User: The target is the sulfur carrier protein ThiS from Bacillota: MITINGNKIVDADNIKLSDFLKREGYNFSMIAVECNGSIVPKTAYEEKLLEDGDSLEVVSFVGGG

The starting binder is an antibody Fv: VH: EVTLKESGPALVKPTQTLTLTCTFSGFSLATNAFNAGWIRQPPGKALEWLANIDTNDDKHYNPSLKNRLTISKDTSKNQVVLTMTNMDPVDTATYYCARLRRVAFDVWGQGTMVTVSS VL: DIQMTQSPSSLSASVGDRVTITCLASEDIDHILAWYQQKPGKAPKLLIYAAARLQSGVPSRFSGSGSGTDYTLTISSLQPEDFATYYCQQLYSTPWTFGGGTKVEIK

Predicted structure:
Amino acid sequence: MITINGNKIVDADNIKLSDFLKREGYNFSMIAVECNGSIVPKTAYEEKLLEDGDSLEVVSFVGGG
Amino acid sequence: EVTLKESGPALVKPTQTLTLTCTFSGFSLATNAFNAGWIRQPPGKALEWLANIDTNDDKHYNPSLKNRLTISKDTSKNQVVLTMTNMDPVDTATYYCARLRRVAFDVWGQGTMVTVSS
Amino acid sequence: DIQMTQSPSSLSASVGDRVTITCLASEDIDHILAWYQQKPGKAPKLLIYAAARLQSGVPSRFSGSGSGTDYTLTISSLQPEDFATYYCQQLYSTPWTFGGGTKVEIK
Repeated sequence: MITINGNKIVDADNIKLSDFLKREGYNFSMIAVECNGSIVPKTAYEEKLLEDGDSLEVVSFVGGG
Repeated sequence: EVTLKESGPALVKPTQTLTLTCTFSGFSLATNAFNAGWIRQPPGKALEWLANIDTNDDKHYNPSLKNRLTISKDTSKNQVVLTMTNMDPVDTATYYCARLRRVAFDVWGQGTMVTVSS
Repeated sequence: DIQMTQSPSSLSASVGDRVTITCLASEDIDHILAWYQQKPGKAPKLLIYAAARLQSGVPSRFSGSGSGTDYTLTISSLQPEDFATYYCQQLYSTPWTFGGGTKVEIK
């Protein structure tokens, strides 16, 4: 189980961060991703596997408030 | 409302080890994902990031202070703890704990002043 | 390490003035920059995250802009309570470095 922006998501562990972000419809150039409080560089999206218990924050540069 | 409070000694002698405790109120470290850390500020000077710890016990340290810092958590006490060894008068500063969220420190404690002198 | 060069180091302005503070990063930080306000004897307060996102409860006269290495905090109409020192911080890569601060004084 993974948390993203405070929402619990099942069936997301053991997939690549890039595949998860694509599945959820994010534009990689317009976001920052924080996993457990640490920035994941865009160059690492294709390598990082999501693990059970991970907490993601996806911050859009374009803006709602 | 989430609040953070630092506790520890106000005065430390050179070479001693400093232990600071950050206690969360209004937010359970045992039941919520979190990232928390420590920032210091020498009198009249800029802020300096020291260390962070998250729910998964992943830790990051400022490399300029490597081997002097240890950060840990005690979720049963709702606390994050910083230990800093071999204190020197140049380490005199106000020490803040703060919560990291959305890639910024969004909640800060009021800070604790630590003076290092003979 | 990414160095943050903040300018000016201090400024004097009148109530109602438009105030602009800049931070220059030594390398591209891809919008991963926060702005903080600190009043004497108080902890910093988050104003802006992700370069341009306004933190909840912060007045709309504060705004952030920029990309790459160049970032700006703007106060559109300075108020008496805006007397403070302002800091930027990059959180793109550790160590998460702060700028040297900008002290804003009323003229």

Where do they meet?

Expert: All structures and binding outcomes here are computed, not measured. With each chain numbered sequentially, the heavy chain meets target Glu34, Gly37, Ile39 and Val59, while the light chain covers target Lys42 and Val59 through Phe61. The site is mostly strands and loops.

User: The first candidate swaps light-chain arginine 53, which hydrogen-bonds to the backbone of target Ser60, to lysine. Does that render the binder less effective?

Expert: Yes, it is predicted to be less effective, so the starting design remains the parent. No reliable pose emerges, leaving no contacts to explain the loss.

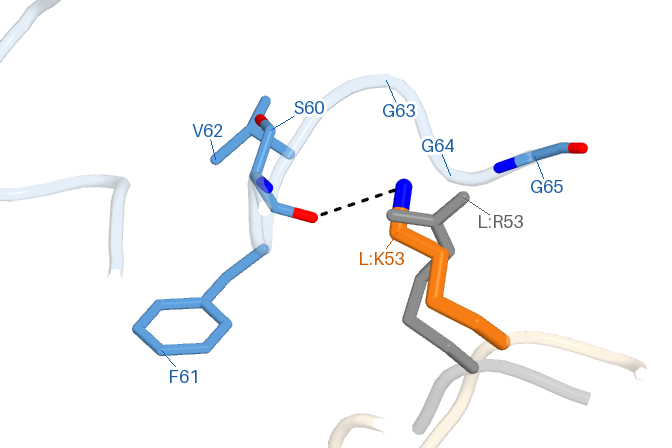
Light-chain arginine 53 to lysine near target Ser60 through Gly65, with the old side chain gray, the new one orange and target residues blue. Each close-up shows one of several predicted models, with close polar atoms joined by dashes; only those that persist from model to model count as bonds in the text.

User: Light-chain His31 rests against target Phe61. Does histidine 31 to alanine strengthen or weaken the complex?

Expert: It weakens the modelled complex, and histidine stays. The candidate's placement is uncertain, but losing a ring-to-ring contact is a plausible cause.

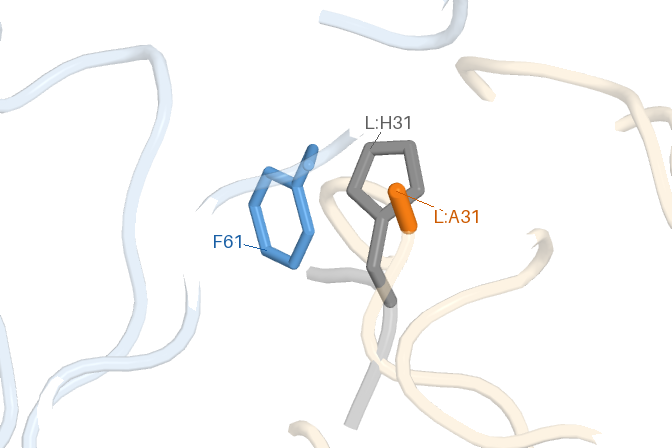
Light-chain histidine 31 to alanine, with target Phe61.

User: Heavy-chain Asn35 lies against target Gly37. Up, down or flat: how does asparagine 35 to aspartate affect binding?

Expert: Down, by prediction, so the parent stands. There is no dependable pose, though a negative charge may be costly to bury against the target's backbone.

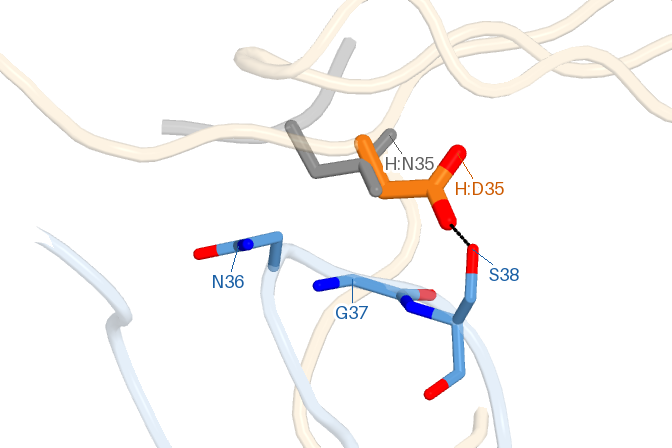
Heavy-chain asparagine 35 to aspartate, with target Asn36, Gly37 and Ser38.

User: The next candidate pairs two light-chain swaps, isoleucine 32 to leucine and proline 95 to alanine. The isoleucine touches target Phe61, while the proline has no steady contact. Is this binder stickier?

Expert: Yes, it is predicted to be far stickier, and both swaps enter the parent. Leucine still meets target Phe61, and alanine makes no lasting contact. Leucine's different branching may fit the ring better, or removing proline may relax its loop, but neither swap can be credited alone.

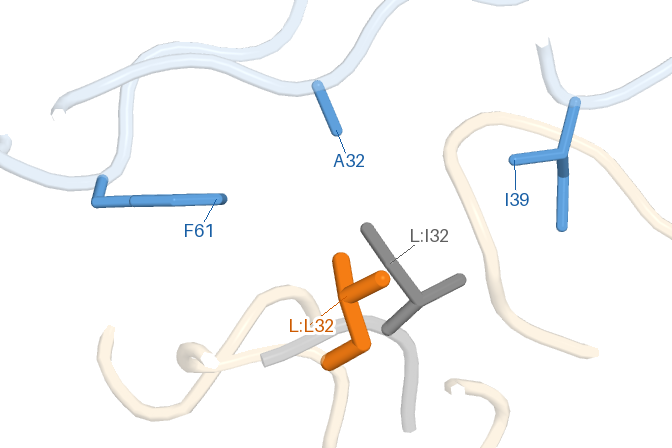
Light-chain isoleucine 32 to leucine, with target Ala32, Ile39 and Phe61.

User: Heavy-chain Arg101 forms a salt bridge with target Glu57. Is arginine 101 to serine an upgrade or a downgrade?

Expert: A predicted downgrade, so arginine stays. Serine only grazes target Glu34, and heavy-chain Val103 loses its packing against that residue. The likely cost is the salt bridge, which a short, neutral side chain cannot supply.

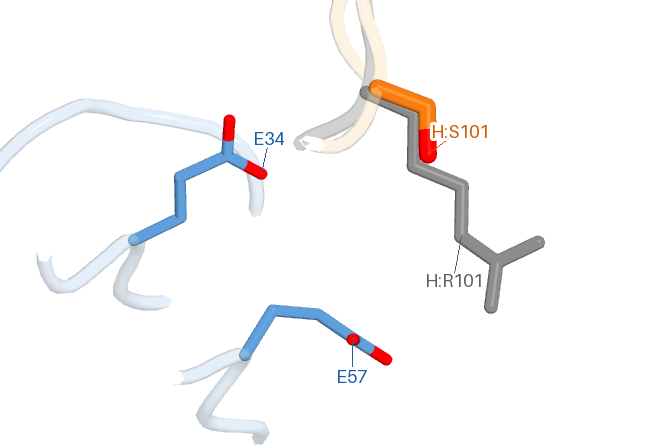
Heavy-chain arginine 101 to serine, with target Glu34 and Glu57.

User: Heavy-chain Asp54 hydrogen-bonds to target Ser38. Does aspartate 54 to asparagine make the binder less effective?

Expert: No, more effective in the prediction, and this becomes the parent. Asparagine keeps that bond and adds one to the backbone of target Asn36, although heavy-chain Val103 loses its packing against target Glu34. The amide probably helps because it can donate a hydrogen bond and removes a negative charge facing an acidic target.

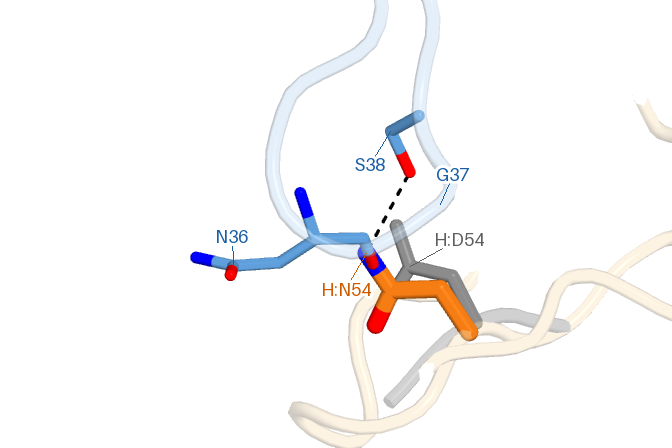
Heavy-chain aspartate 54 to asparagine, with target Asn36, Gly37 and Ser38.

User: Heavy-chain Ala30 has no regular contact with the target. Does alanine 30 to serine strengthen or weaken the complex?

Expert: Neither, as modelled, so the parent is unchanged. The added hydroxyl apparently finds no partner on the target.

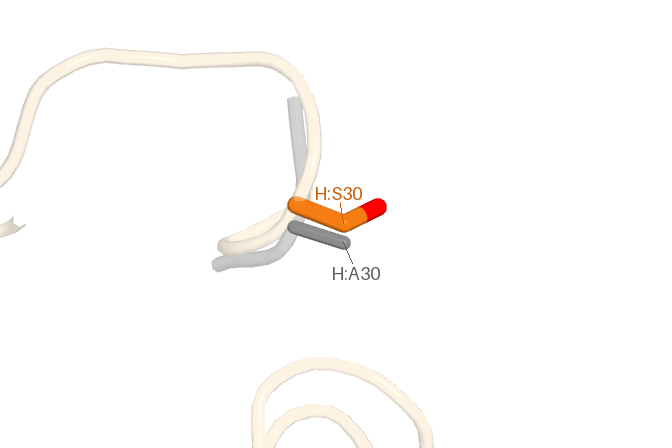
Heavy-chain alanine 30 to serine, with no target residue close enough to draw.

User: In this parent, light-chain Arg53 bonds to the backbone of target Ser60 and lies against Val62 and Gly63. Does arginine 53 to lysine now send binding up, down or leave it flat?

Expert: Predicted binding goes down, and arginine is kept. Lysine hydrogen-bonds to the backbones of target Ser60 and Val62 and touches Gly64, so the contacts do not readily explain the drop. Arginine's broad, flat tip may suit this stretch better.

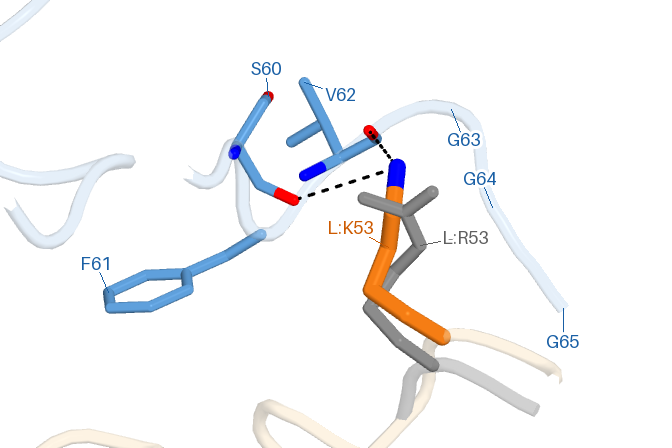
Light-chain arginine 53 to lysine, beside target Ser60 through Gly65.

User: Heavy-chain Leu100 makes no steady target contact. Does leucine 100 to phenylalanine make the binder stickier?

Expert: Yes, it is computed to be stickier, and the swap carries forward. The ring settles against target Ile39, while heavy-chain Val103 gives up that contact. The larger side chain seems to reach a hydrophobic surface that leucine misses.

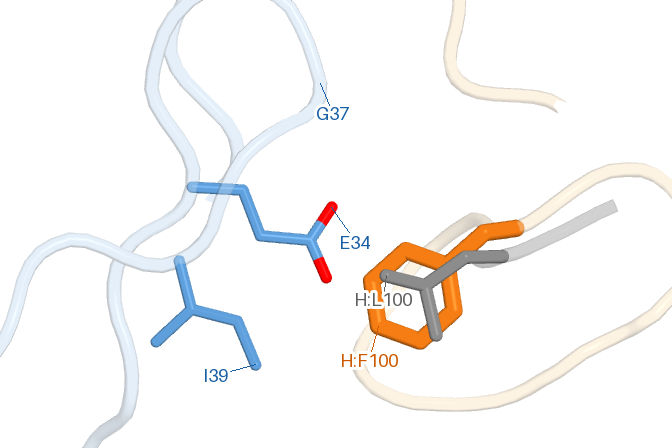
Heavy-chain leucine 100 to phenylalanine, with target Glu34, Gly37 and Ile39.

User: Light-chain Thr94 has no consistent partner on the target. Is threonine 94 to serine an upgrade or a downgrade?

Expert: Neither; the prediction is a sideways move, and threonine stays. Serine also lacks a partner, so the missing methyl group probably matters little.

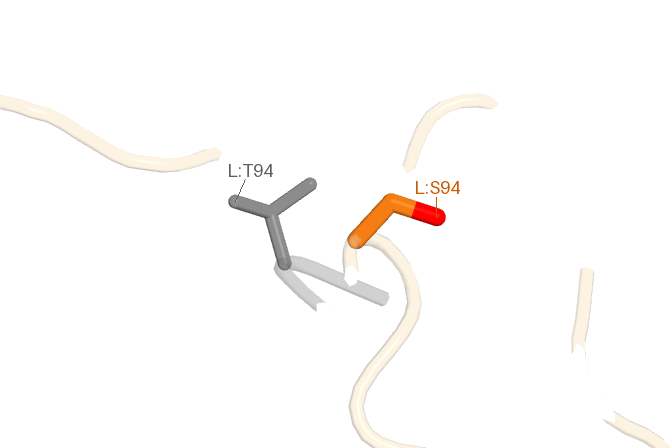
Light-chain threonine 94 to serine, with no target residue within drawing range.

User: Heavy-chain Phe34 only brushes target Asn36 and Gly37. Does phenylalanine 34 to tyrosine render the binder less effective?

Expert: No, it is expected to be about equally effective, so the parent holds. Tyrosine skims the same residues, suggesting that its hydroxyl adds nothing useful.

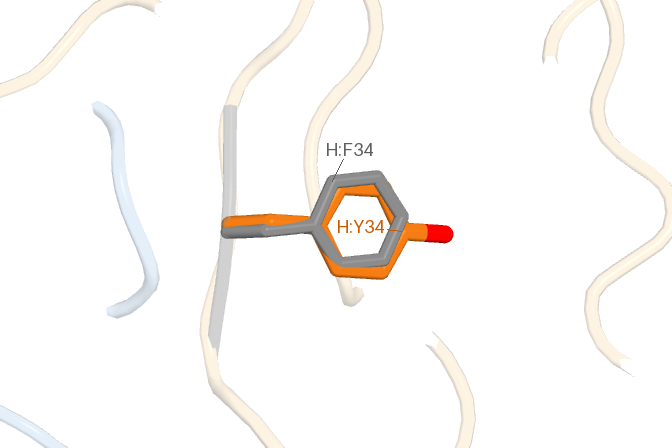
Heavy-chain phenylalanine 34 to tyrosine, with no target residue near enough to show.

User: Heavy-chain Asn56 makes glancing contact with target Asn36. Does asparagine 56 to phenylalanine strengthen or weaken the complex?

Expert: It greatly weakens the predicted complex and is dropped. The ring does press against target Asn36, but closer contact need not be favorable. A bulky hydrophobic group may crowd this polar spot or shield the target's amide from water without offering a hydrogen bond.

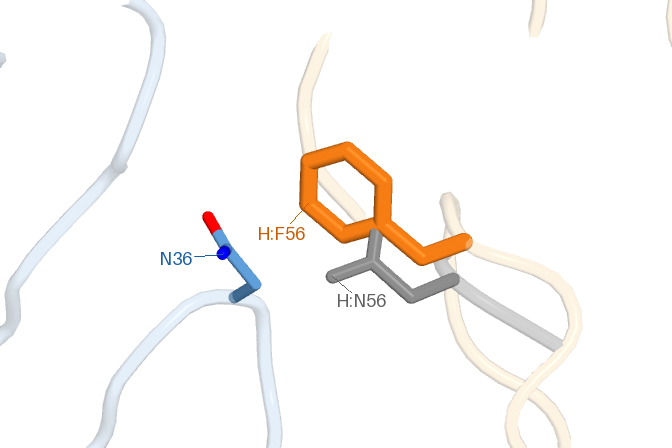
Heavy-chain asparagine 56 to phenylalanine, with target Asn36.

User: Heavy-chain Arg102 bonds through its backbone to target Glu34 and leans on Val59. Up, down or flat for arginine 102 to asparagine?

Expert: Down in computed binding, so arginine remains. Asparagine scarcely reaches target Glu57 and Val59, and neighboring heavy-chain Arg101 loses its salt bridge to Glu57. The long side chain may help hold the whole loop in position.

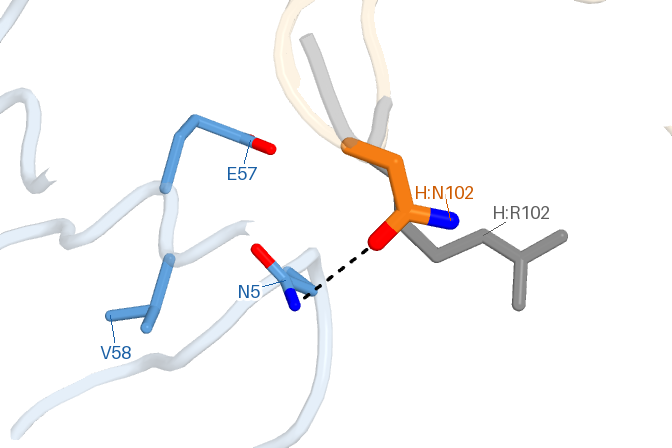
Heavy-chain arginine 102 to asparagine, with the old binder laid onto the new pose near target Asn5, Glu57 and Val58.

User: Light-chain His31 still sits against target Phe61. Does histidine 31 to serine make the binder stickier?

Expert: No, far less sticky by prediction, and histidine is retained. As with alanine, the pose cannot be trusted. Both small replacements lack a ring, which suggests that target Phe61 favors a broad surface here.

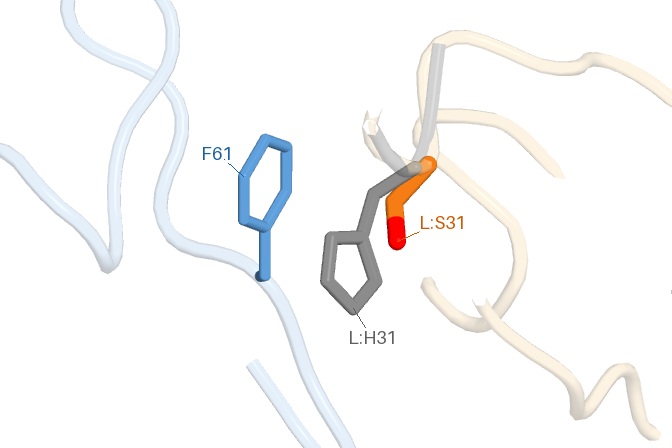
Light-chain histidine 31 to serine, with target Phe61.

User: Heavy-chain Phe105 has no sustained target contact. Is phenylalanine 105 to leucine an upgrade or a downgrade?

Expert: A predicted upgrade, and it becomes the parent. Leucine has no sustained contact either, but heavy-chain Phe100 gains packing against target Glu34 and Gly37, and heavy-chain Val103 against target Val59. The effect is probably indirect, with a smaller residue at the loop's base letting it settle closer.

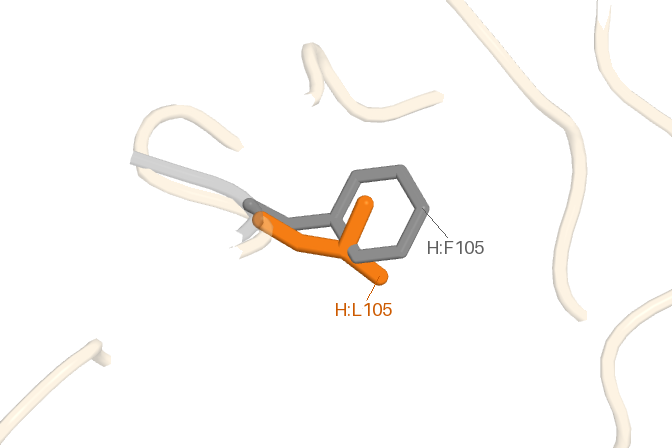
Heavy-chain phenylalanine 105 to leucine, with no target residue close enough to appear.

User: Which design is best overall?

Expert: That last candidate, which is predicted to bind far better than the start: VH: EVTLKESGPALVKPTQTLTLTCTFSGFSLATNAFNAGWIRQPPGKALEWLANINTNDDKHYNPSLKNRLTISKDTSKNQVVLTMTNMDPVDTATYYCARFRRVALDVWGQGTMVTVSS VL: DIQMTQSPSSLSASVGDRVTITCLASEDIDHLLAWYQQKPGKAPKLLIYAAARLQSGVPSRFSGSGSGTDYTLTISSLQPEDFATYYCQQLYSTAWTFGGGTKVEIK

It carries light-chain isoleucine 32 to leucine and proline 95 to alanine, plus heavy-chain aspartate 54 to asparagine, leucine 100 to phenylalanine and phenylalanine 105 to leucine.

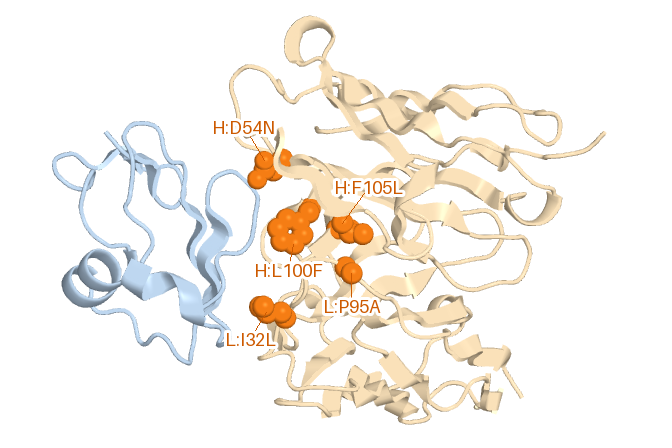
The whole final complex, with the target pale blue, the binder pale orange and side chains that differ from the start as orange spheres.

User: What does this target want from a binder?

Expert: Along the target's Asn36 to Ser38 loop, the predictions favor neutral amides: heavy-chain Asn35 and Asn54 for hydrogen bonds, with Asn56 alongside. Facing target Glu57, they favor long, positive side chains at heavy-chain 101 and 102, where both arginines form salt bridges in the final model. The backbones of heavy-chain Arg102 and Val103 bond to target Glu34.

For the hydrophobic surface, they favor an aromatic ring at heavy-chain 100 against target Ile39, supported by the smaller leucine at heavy-chain 105. Target Phe61 is met by light-chain His31 and Leu32, the latter favored only as part of a pair with light-chain Ala95. Light-chain Arg53 suits the target backbone around Ser60. Light-chain Asp30 pairs with target Lys42 and light-chain Tyr49 covers target Val59, though no swap tests either.

The predictions argue against aspartate at heavy-chain 35 or 54, a bulky hydrophobe at heavy-chain 56, short neutral residues at heavy-chain 101 or 102, small residues at light-chain 31, and even the conservative lysine at light-chain 53.